The target is the bacterial plasmid stabilization protein ParE.

Target sequence: MARIRISPRAQADLVQILSTSEARWGAAARRRYSASIAAAFRSIAAEPSSATSRDRAELSPGLRSLHLRHVCRDSRVGRPAHVVFYRAVEPDITEIVRVLHERMEPRRHVRGGRAEPA

Starting nanobody, numbered sequentially along the chain: QVQLVESGGGLVQPGRSLRLSCAASGYTIGGYSSAWYRQAPGKQRELVASIFGSVVTEYADSVKGRFTISRDNGKNTVYLQMNSLKPEDTAVYYCNVGLRPYWGQGTQVTVSS

Backbone model:
């Protein structure tokens, strides 16, 4: 089972996502959405190449994505709208590269997401 | 060598609060996941709370709204704030860094009137 590491850019994505969820729908909704994201991270750690995930080599070699709808089932979370982008960085470490809204164009956001900030 | 030291447990009355600490050495908790587990006598160890990075958290249903997991990267320490304690929270509490657990001795929490 791989360890999950959150990149600096993914951390910023998550802060924005959960802050927006709280501002729009309140603290309970934020907590439920946070749990859905955590479930996605656990799923990625357990089975990085799961059939519910997608190979995204067209964006960057080794990149994969998992849409939250595939791990969020009978939740009071309405319609989960985010996609987790990740890759193996060591045999036992998977890095969360970005977490983007499904309507965002990933090409514009993931090319820079793997580069370390200076 | 990873070492984990849990502390902050004790004997308290129902409705009181405790704050558990988990100091890690040989491992930087940074962007990795951390978690608290507990084990009551005769029961299996269960997940209580987890945190990925600094903001993504998850809680067992039995502790939602009462317990809060947090971390301080400067002290390389993970915390569990336990409010409104109940007798059913009585257990040995263990911290875990990463999803591959390293276990310390744990810290005993006993909630009894």

All structures and binding effects here are computed predictions, not measurements.

## Step 1: S33G and V55T

In the binder's CDR1, S33 grazes target I4, while V55 in CDR2 packs against target L14, V15 and L18. What do S33G and V55T do?

Result: The variant is predicted to bind far worse and has no reliable pose, so the starting design remains the parent. A hydroxyl may suit that hydrophobic patch poorly, though glycine's flexibility could also matter.

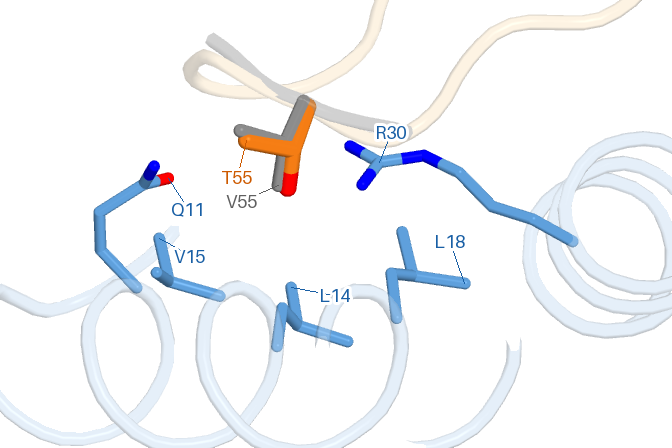
V55T on the parent's pose near target L14, V15 and L18, with the old side chain gray, the new one orange and target residues blue. Here and below, any dashes link polar atoms that lie close in one sampled model; the text goes by what most predictions agree on, which may be fewer bonds.

## Step 2: Y32W and T57Q

Binder Y32 lies against target R3, R5 and I93, and T57 makes a backbone hydrogen bond to target S34. Is there room for Y32W and T57Q?

Result: Predicted binding is far worse, with no convincing placement. Either larger side chain might crowd its site.

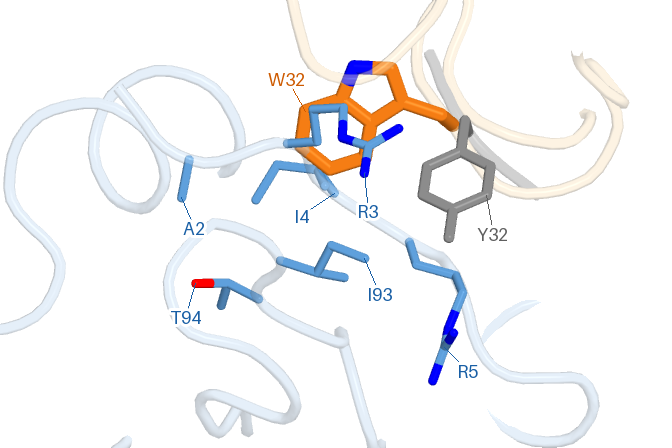
Y32W on the parent's pose near target R3, R5 and I93.

## Step 3: Y32E and S54G

Y32E puts an acid where the ring meets target R3 and R5. S54G trims a CDR2 serine that hydrogen-bonds to target Q11. How does the pair fare?

Result: It is predicted to bind far worse, in a different pose. E32 instead forms a salt bridge with target R30 and a hydrogen bond with S34, while G54 has no lasting contact. The lost side chains probably helped hold the original arrangement.

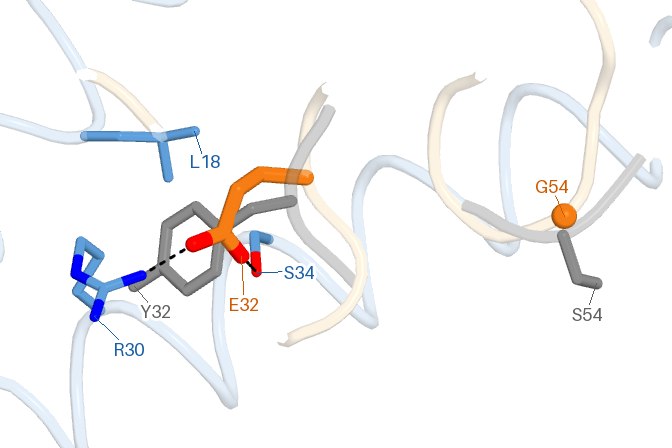
Y32E and S54G near target L18, R30 and S34, with the parent overlaid on the new pose.

## Step 4: S54T and V55F

S54T adds a methyl beside target Q11, and V55F puts a ring against target L14, V15 and L18. Does extra bulk help?

Result: The modelled binding is far worse, and no pose is dependable. Phenylalanine may be too large for this helix surface, but the swaps are not separated.

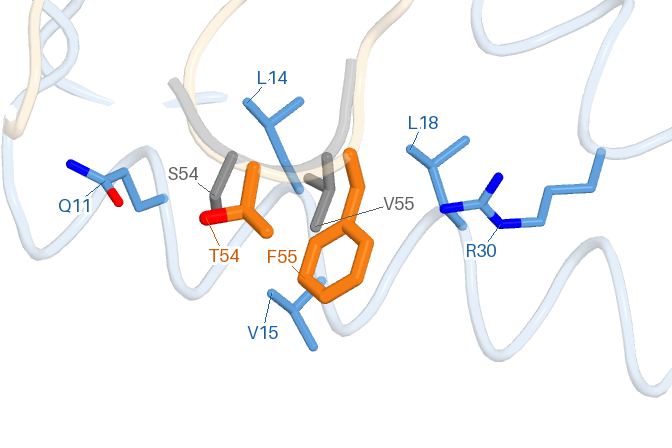
S54T and V55F near target Q11, L14, V15 and L18.

## Step 5: Y32D and T57I

Y32D replaces the ring on target R3, R5 and I93 with a short acid. T57I makes the residue bonded to target S34 nonpolar. What follows?

Result: Far worse binding is predicted, without a settled pose. Nearby arginines may not compensate aspartate for the ring's lost packing.

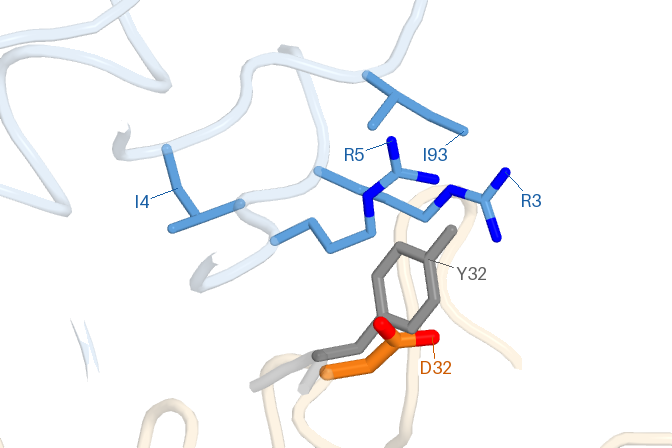
Y32D on the parent's pose near target R3, R5 and I93.

## Step 6: G53R and L99Y

Binder G53 brushes target I6 and Q11, and L99 in CDR3 just reaches target M1, A2 and R3. Can G53R and L99Y build on these light contacts?

Result: The variant is expected to bind far worse and cannot be placed reliably. A light contact need not mean spare room, especially at a glycine.

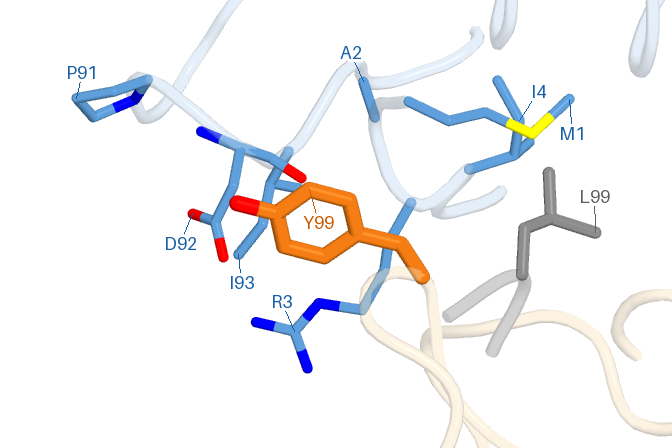
L99Y on the parent's pose near target M1, A2 and R3.

## Step 7: G53Y and E58R

G53Y adds a ring near target I6 and Q11. E58R reverses the charge of a residue that rests on target A35 and A38 and forms a salt bridge with R42. What is the effect?

Result: Binding is predicted to be far worse, with the pose uncertain. Repulsion from target R42 and crowding at binder position 53 are both plausible.

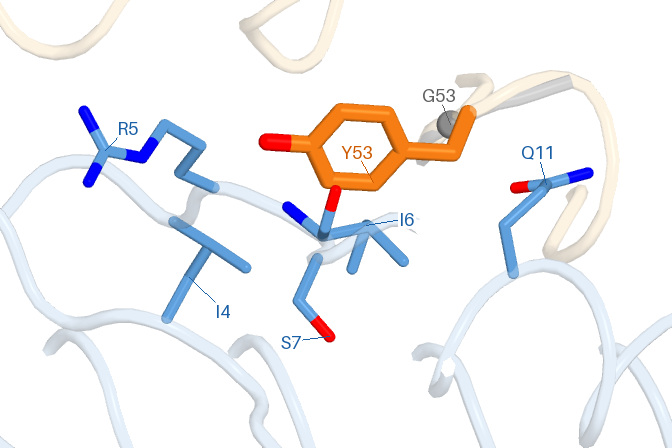
G53Y on the parent's pose near target I6 and Q11.

## Step 8: S33N and F52Y

Binder S33 only skims target I4, while F52 packs against target I4, A38 and F41. How do S33N and F52Y change things?

Result: This variant is predicted to bind better and becomes the parent. N33 packs on target I4 and hydrogen-bonds to the backbone of A2 and I4, including a backbone-to-backbone bond with I4. Y52 keeps the old ring's contacts and adds target I6, although binder Y32 loses its packing on R3. Firmer pairing with the target's strand and wider ring contact may both contribute.

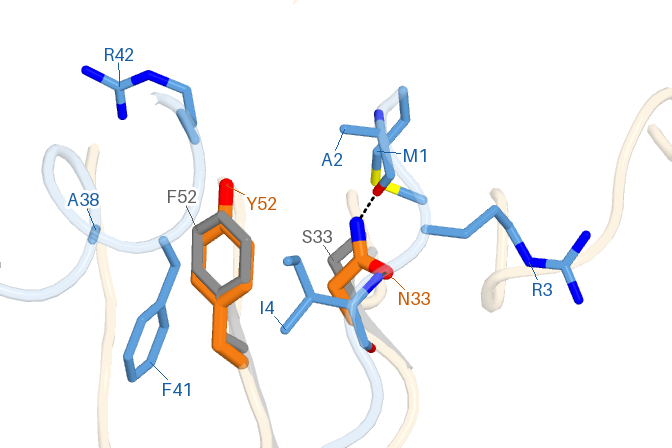
S33N and F52Y near target A2, I4, A38 and F41.

## Step 9: Y52Q and S54T

Binder Y52 now covers target I4, I6, A38 and F41, and S54 makes a backbone hydrogen bond to target Q11. Are Y52Q and S54T tolerated?

Result: The prediction is for far worse binding, with no trustworthy pose. Flexible, polar glutamine is probably a poor match for that hydrophobic surface.

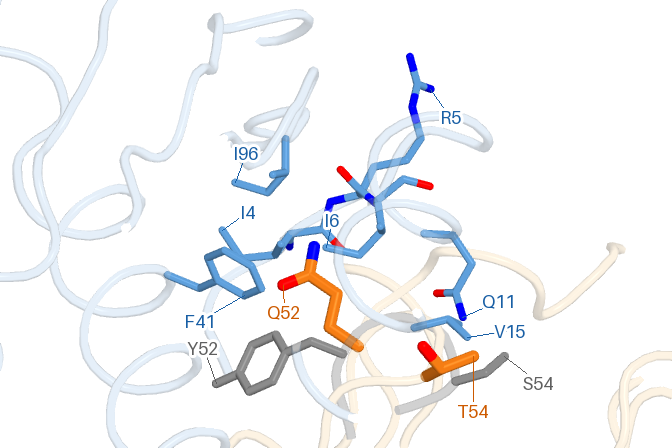
Y52Q and S54T on the parent's pose near target I4, I6, Q11 and F41.

## Step 10: G31W and Y52E

Binder G31 pairs backbone to backbone with target I6, which Y52 also touches, along with I4, A38 and F41. What happens with G31W and Y52E?

Result: They are predicted to bind far worse, and no clear pose emerges. Tryptophan could obstruct the pairing, while glutamate would bring charge into a nonpolar site.

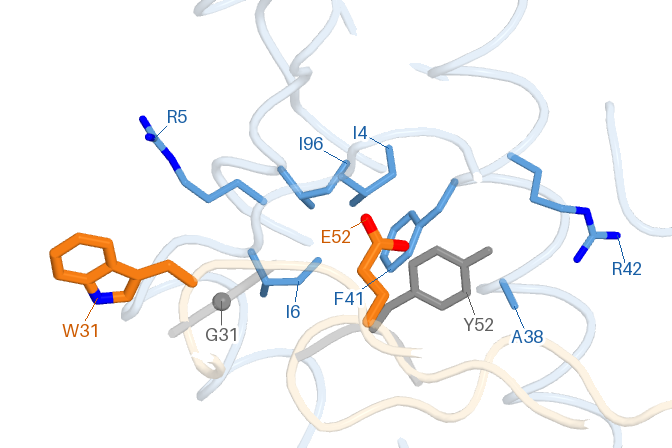
G31W and Y52E on the parent's pose near target I4, I6, A38 and F41.

## Step 11: S54R and V56A

S54R lengthens the residue bonded to target Q11. V56A shrinks one nestled among target L14, I37, A38 and F41. Does the trade pay?

Result: Computed binding is far worse, with no firm placement. Alanine likely leaves a hydrophobic gap, and arginine may not fit.

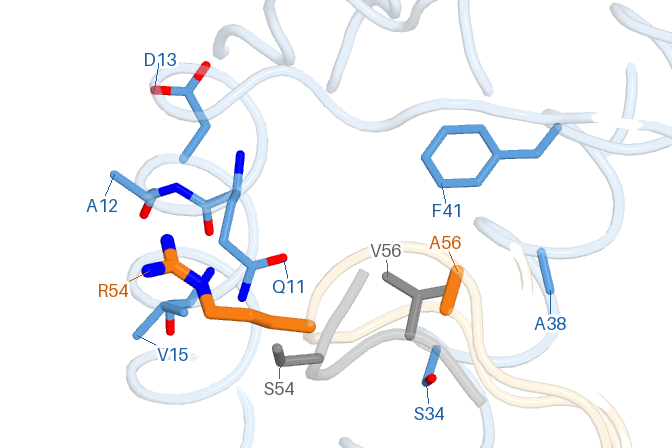
S54R and V56A on the parent's pose near target Q11, A38 and F41.

## Step 12: G31D and A35V

G31D adds an acid at the backbone pairing with target I6. A35V enlarges a CDR1 residue with no steady target contact. Do they matter?

Result: The design is predicted to bind far worse. D31 keeps the backbone bond and V35 stays out of contact, but the pose shifts and binder Y32 loses a hydrogen bond to target R5. Either swap may disturb how CDR1 sits.

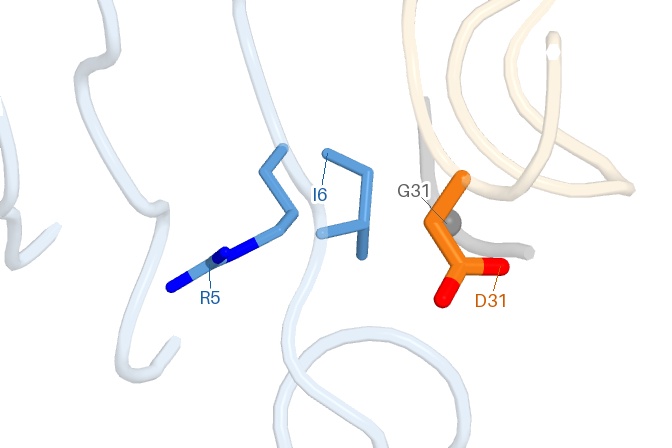
G31D near target R5 and I6.

## Step 13: S54T and G98P

Binder S54 makes a backbone hydrogen bond to target Q11, as G98 in CDR3 does to target R3. What comes of S54T with G98P?

Result: Better binding is predicted, and both swaps join the parent. T54 keeps the backbone bond, adding another hydrogen bond and packing with Q11. P98 trades the bond to R3 for packing and may stiffen the loop. Neither swap earns sole credit, but S54T's presence here suggests its partners drove the losses in steps 4 and 9.

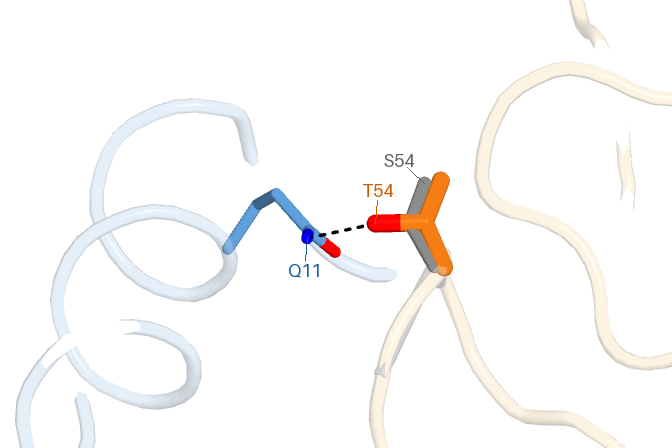
S54T beside target Q11.

## Step 14: Y52S and E58Y

Y52S removes the ring from target I4, I6, A38 and F41. E58Y places one where glutamate touches target A38 and pairs with R42. Is that an even exchange?

Result: Predicted binding becomes far worse, and the pose is unresolved. Serine probably cannot fill the hydrophobic site, and tyrosine cannot form the salt bridge.

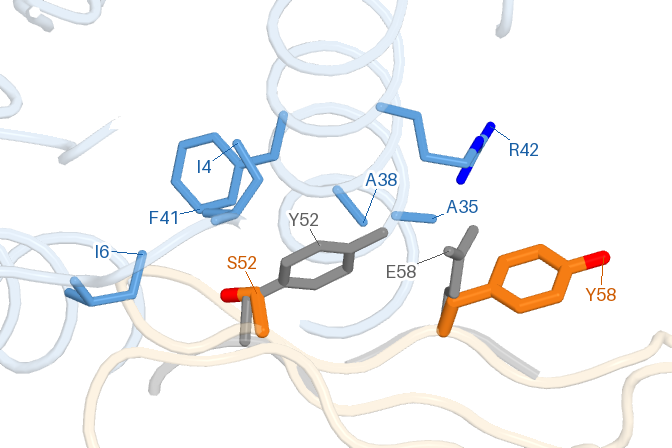
Y52S and E58Y on the parent's pose near target I4, A38, F41 and R42.

## Step 15: Y52I and E58D

Y52I keeps a hydrophobic residue facing target I4, I6, A38 and F41, and E58D keeps an acid facing target R42. Is similar chemistry enough?

Result: The variant is predicted to bind far worse. I52 touches the same residues, and D58 retains the salt bridge while packing on target A35 instead of A38. Binder V56 loses target F41. These modest changes hardly explain so large a drop, though shape and reach may matter.

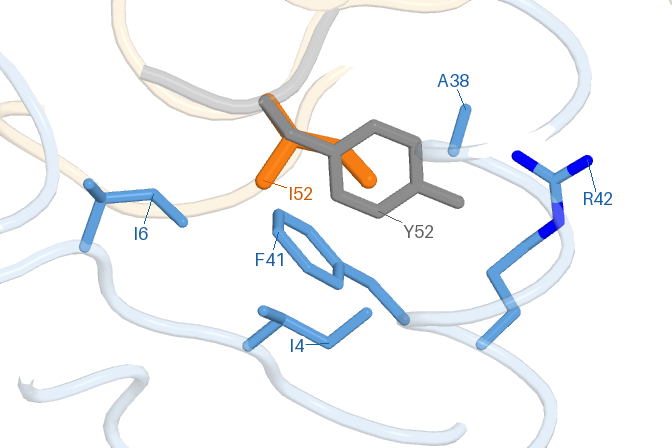
Y52I near target I4, I6, A38 and F41.

## Step 16: E58K and V97I

E58K makes the partner of target R42 positive, while V97I enlarges a CDR3 residue that grazes target M1. How does the binder respond?

Result: It is expected to bind far worse and finds no credible pose. As in step 7, like charges may repel.

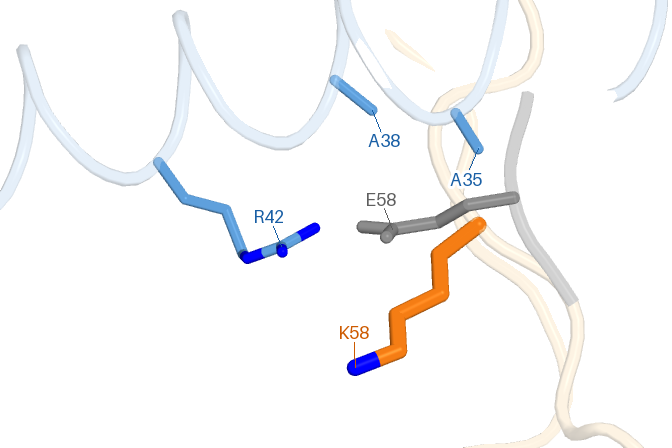
E58K on the parent's pose near target A35, A38 and R42.

## Step 17: Y32H and N33H

Binder Y32 hydrogen-bonds to target R5 and packs on R5 and I93, while N33 bonds to the backbone of target I4. Can Y32H and N33H do the same work?

Result: The pair is predicted to bind worse. H32 keeps only the packing on R5, and H33 only the backbone-to-backbone bond. Histidine seems to lack tyrosine's reach and asparagine's bonding geometry.

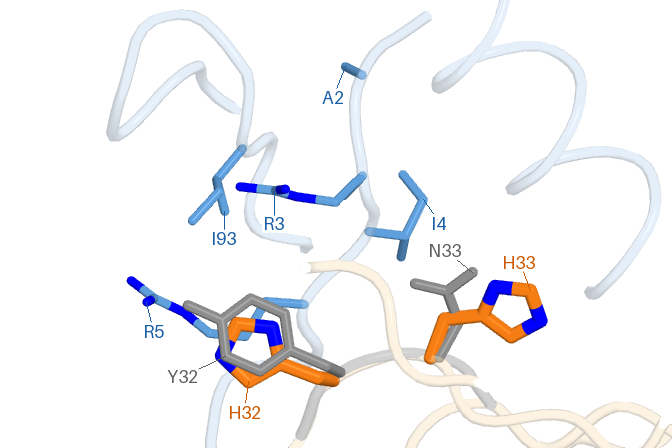
Y32H and N33H near target I4, R5 and I93.

## Step 18: T54N and E58L

Binder T54 both packs on and hydrogen-bonds to target Q11, and E58 meets target A38 and R42. What do T54N and E58L bring?

Result: Far worse binding is predicted. N54 retains just the backbone bond, and L58 packs on A38 and R42 without a salt bridge. Nonpolar contact apparently cannot make up for these losses.

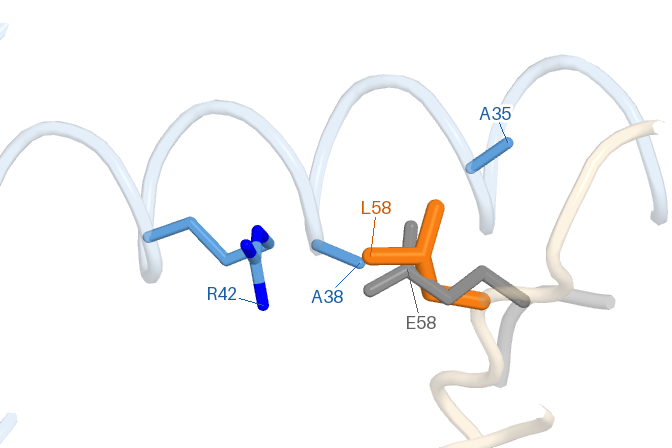
E58L near target A35, A38 and R42.

## Step 19: T57N and P98D

Binder T57 makes a backbone hydrogen bond to target S34, and P98 rests against target R3. Where do T57N and P98D lead?

Result: The variant is predicted to bind far worse, with no dependable pose. Aspartate could attract R3, but losing proline's rigidity or threonine's branched shape may cost more.

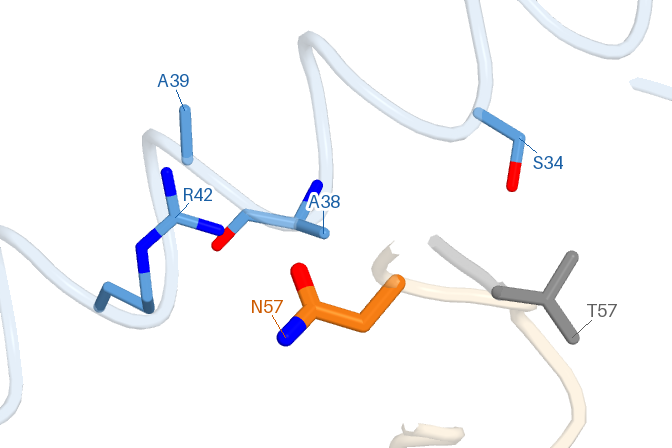
T57N on the parent's pose near target S34, A38 and R42.

## What the target wants

The best design is the parent from step 13, carrying S33N, F52Y, S54T and G98P. It is predicted to bind far better than the start, with moderate confidence in the modelled interface.

Final sequence: QVQLVESGGGLVQPGRSLRLSCAASGYTIGGYNSAWYRQAPGKQRELVASIYGTVVTEYADSVKGRFTISRDNGKNTVYLQMNSLKPEDTAVYYCNVPLRPYWGQGTQVTVSS

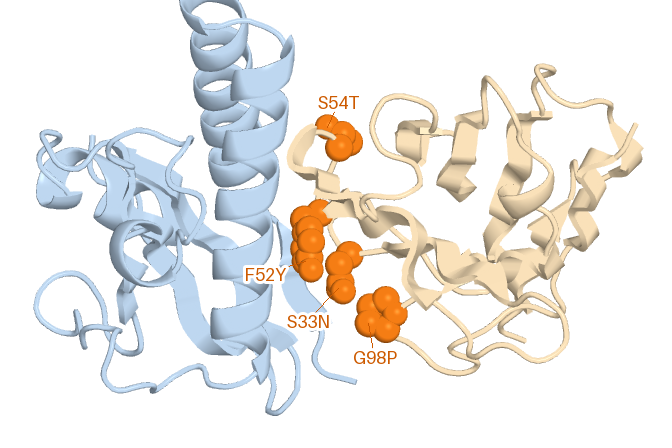
The final complex, with the target pale blue, the binder pale orange and the changed side chains as orange spheres.

Because swaps came in pairs, each position's preference is an inference. Along the target's N-terminal strand, the predictions favor binder G31 and N33 for backbone pairing with I6 and I4, and Y32 against R5 and I93. In CDR3, binder N96 and P98 rest on target M1 and R3.

In CDR2, they favor tyrosine at 52 over target I4, I6, A38 and F41, with compact hydrophobic valines at 55 and 56 against the helices. Threonines at 54 and 57 suit the hydrogen bonds to target Q11 and S34, and glutamate at 58 suits target R42.

The predictions weigh against enlarging binder G31 or G53, replacing Y32, giving up the ring at 52, changing the size or polarity of the two valines, and removing or reversing the negative charge at 58.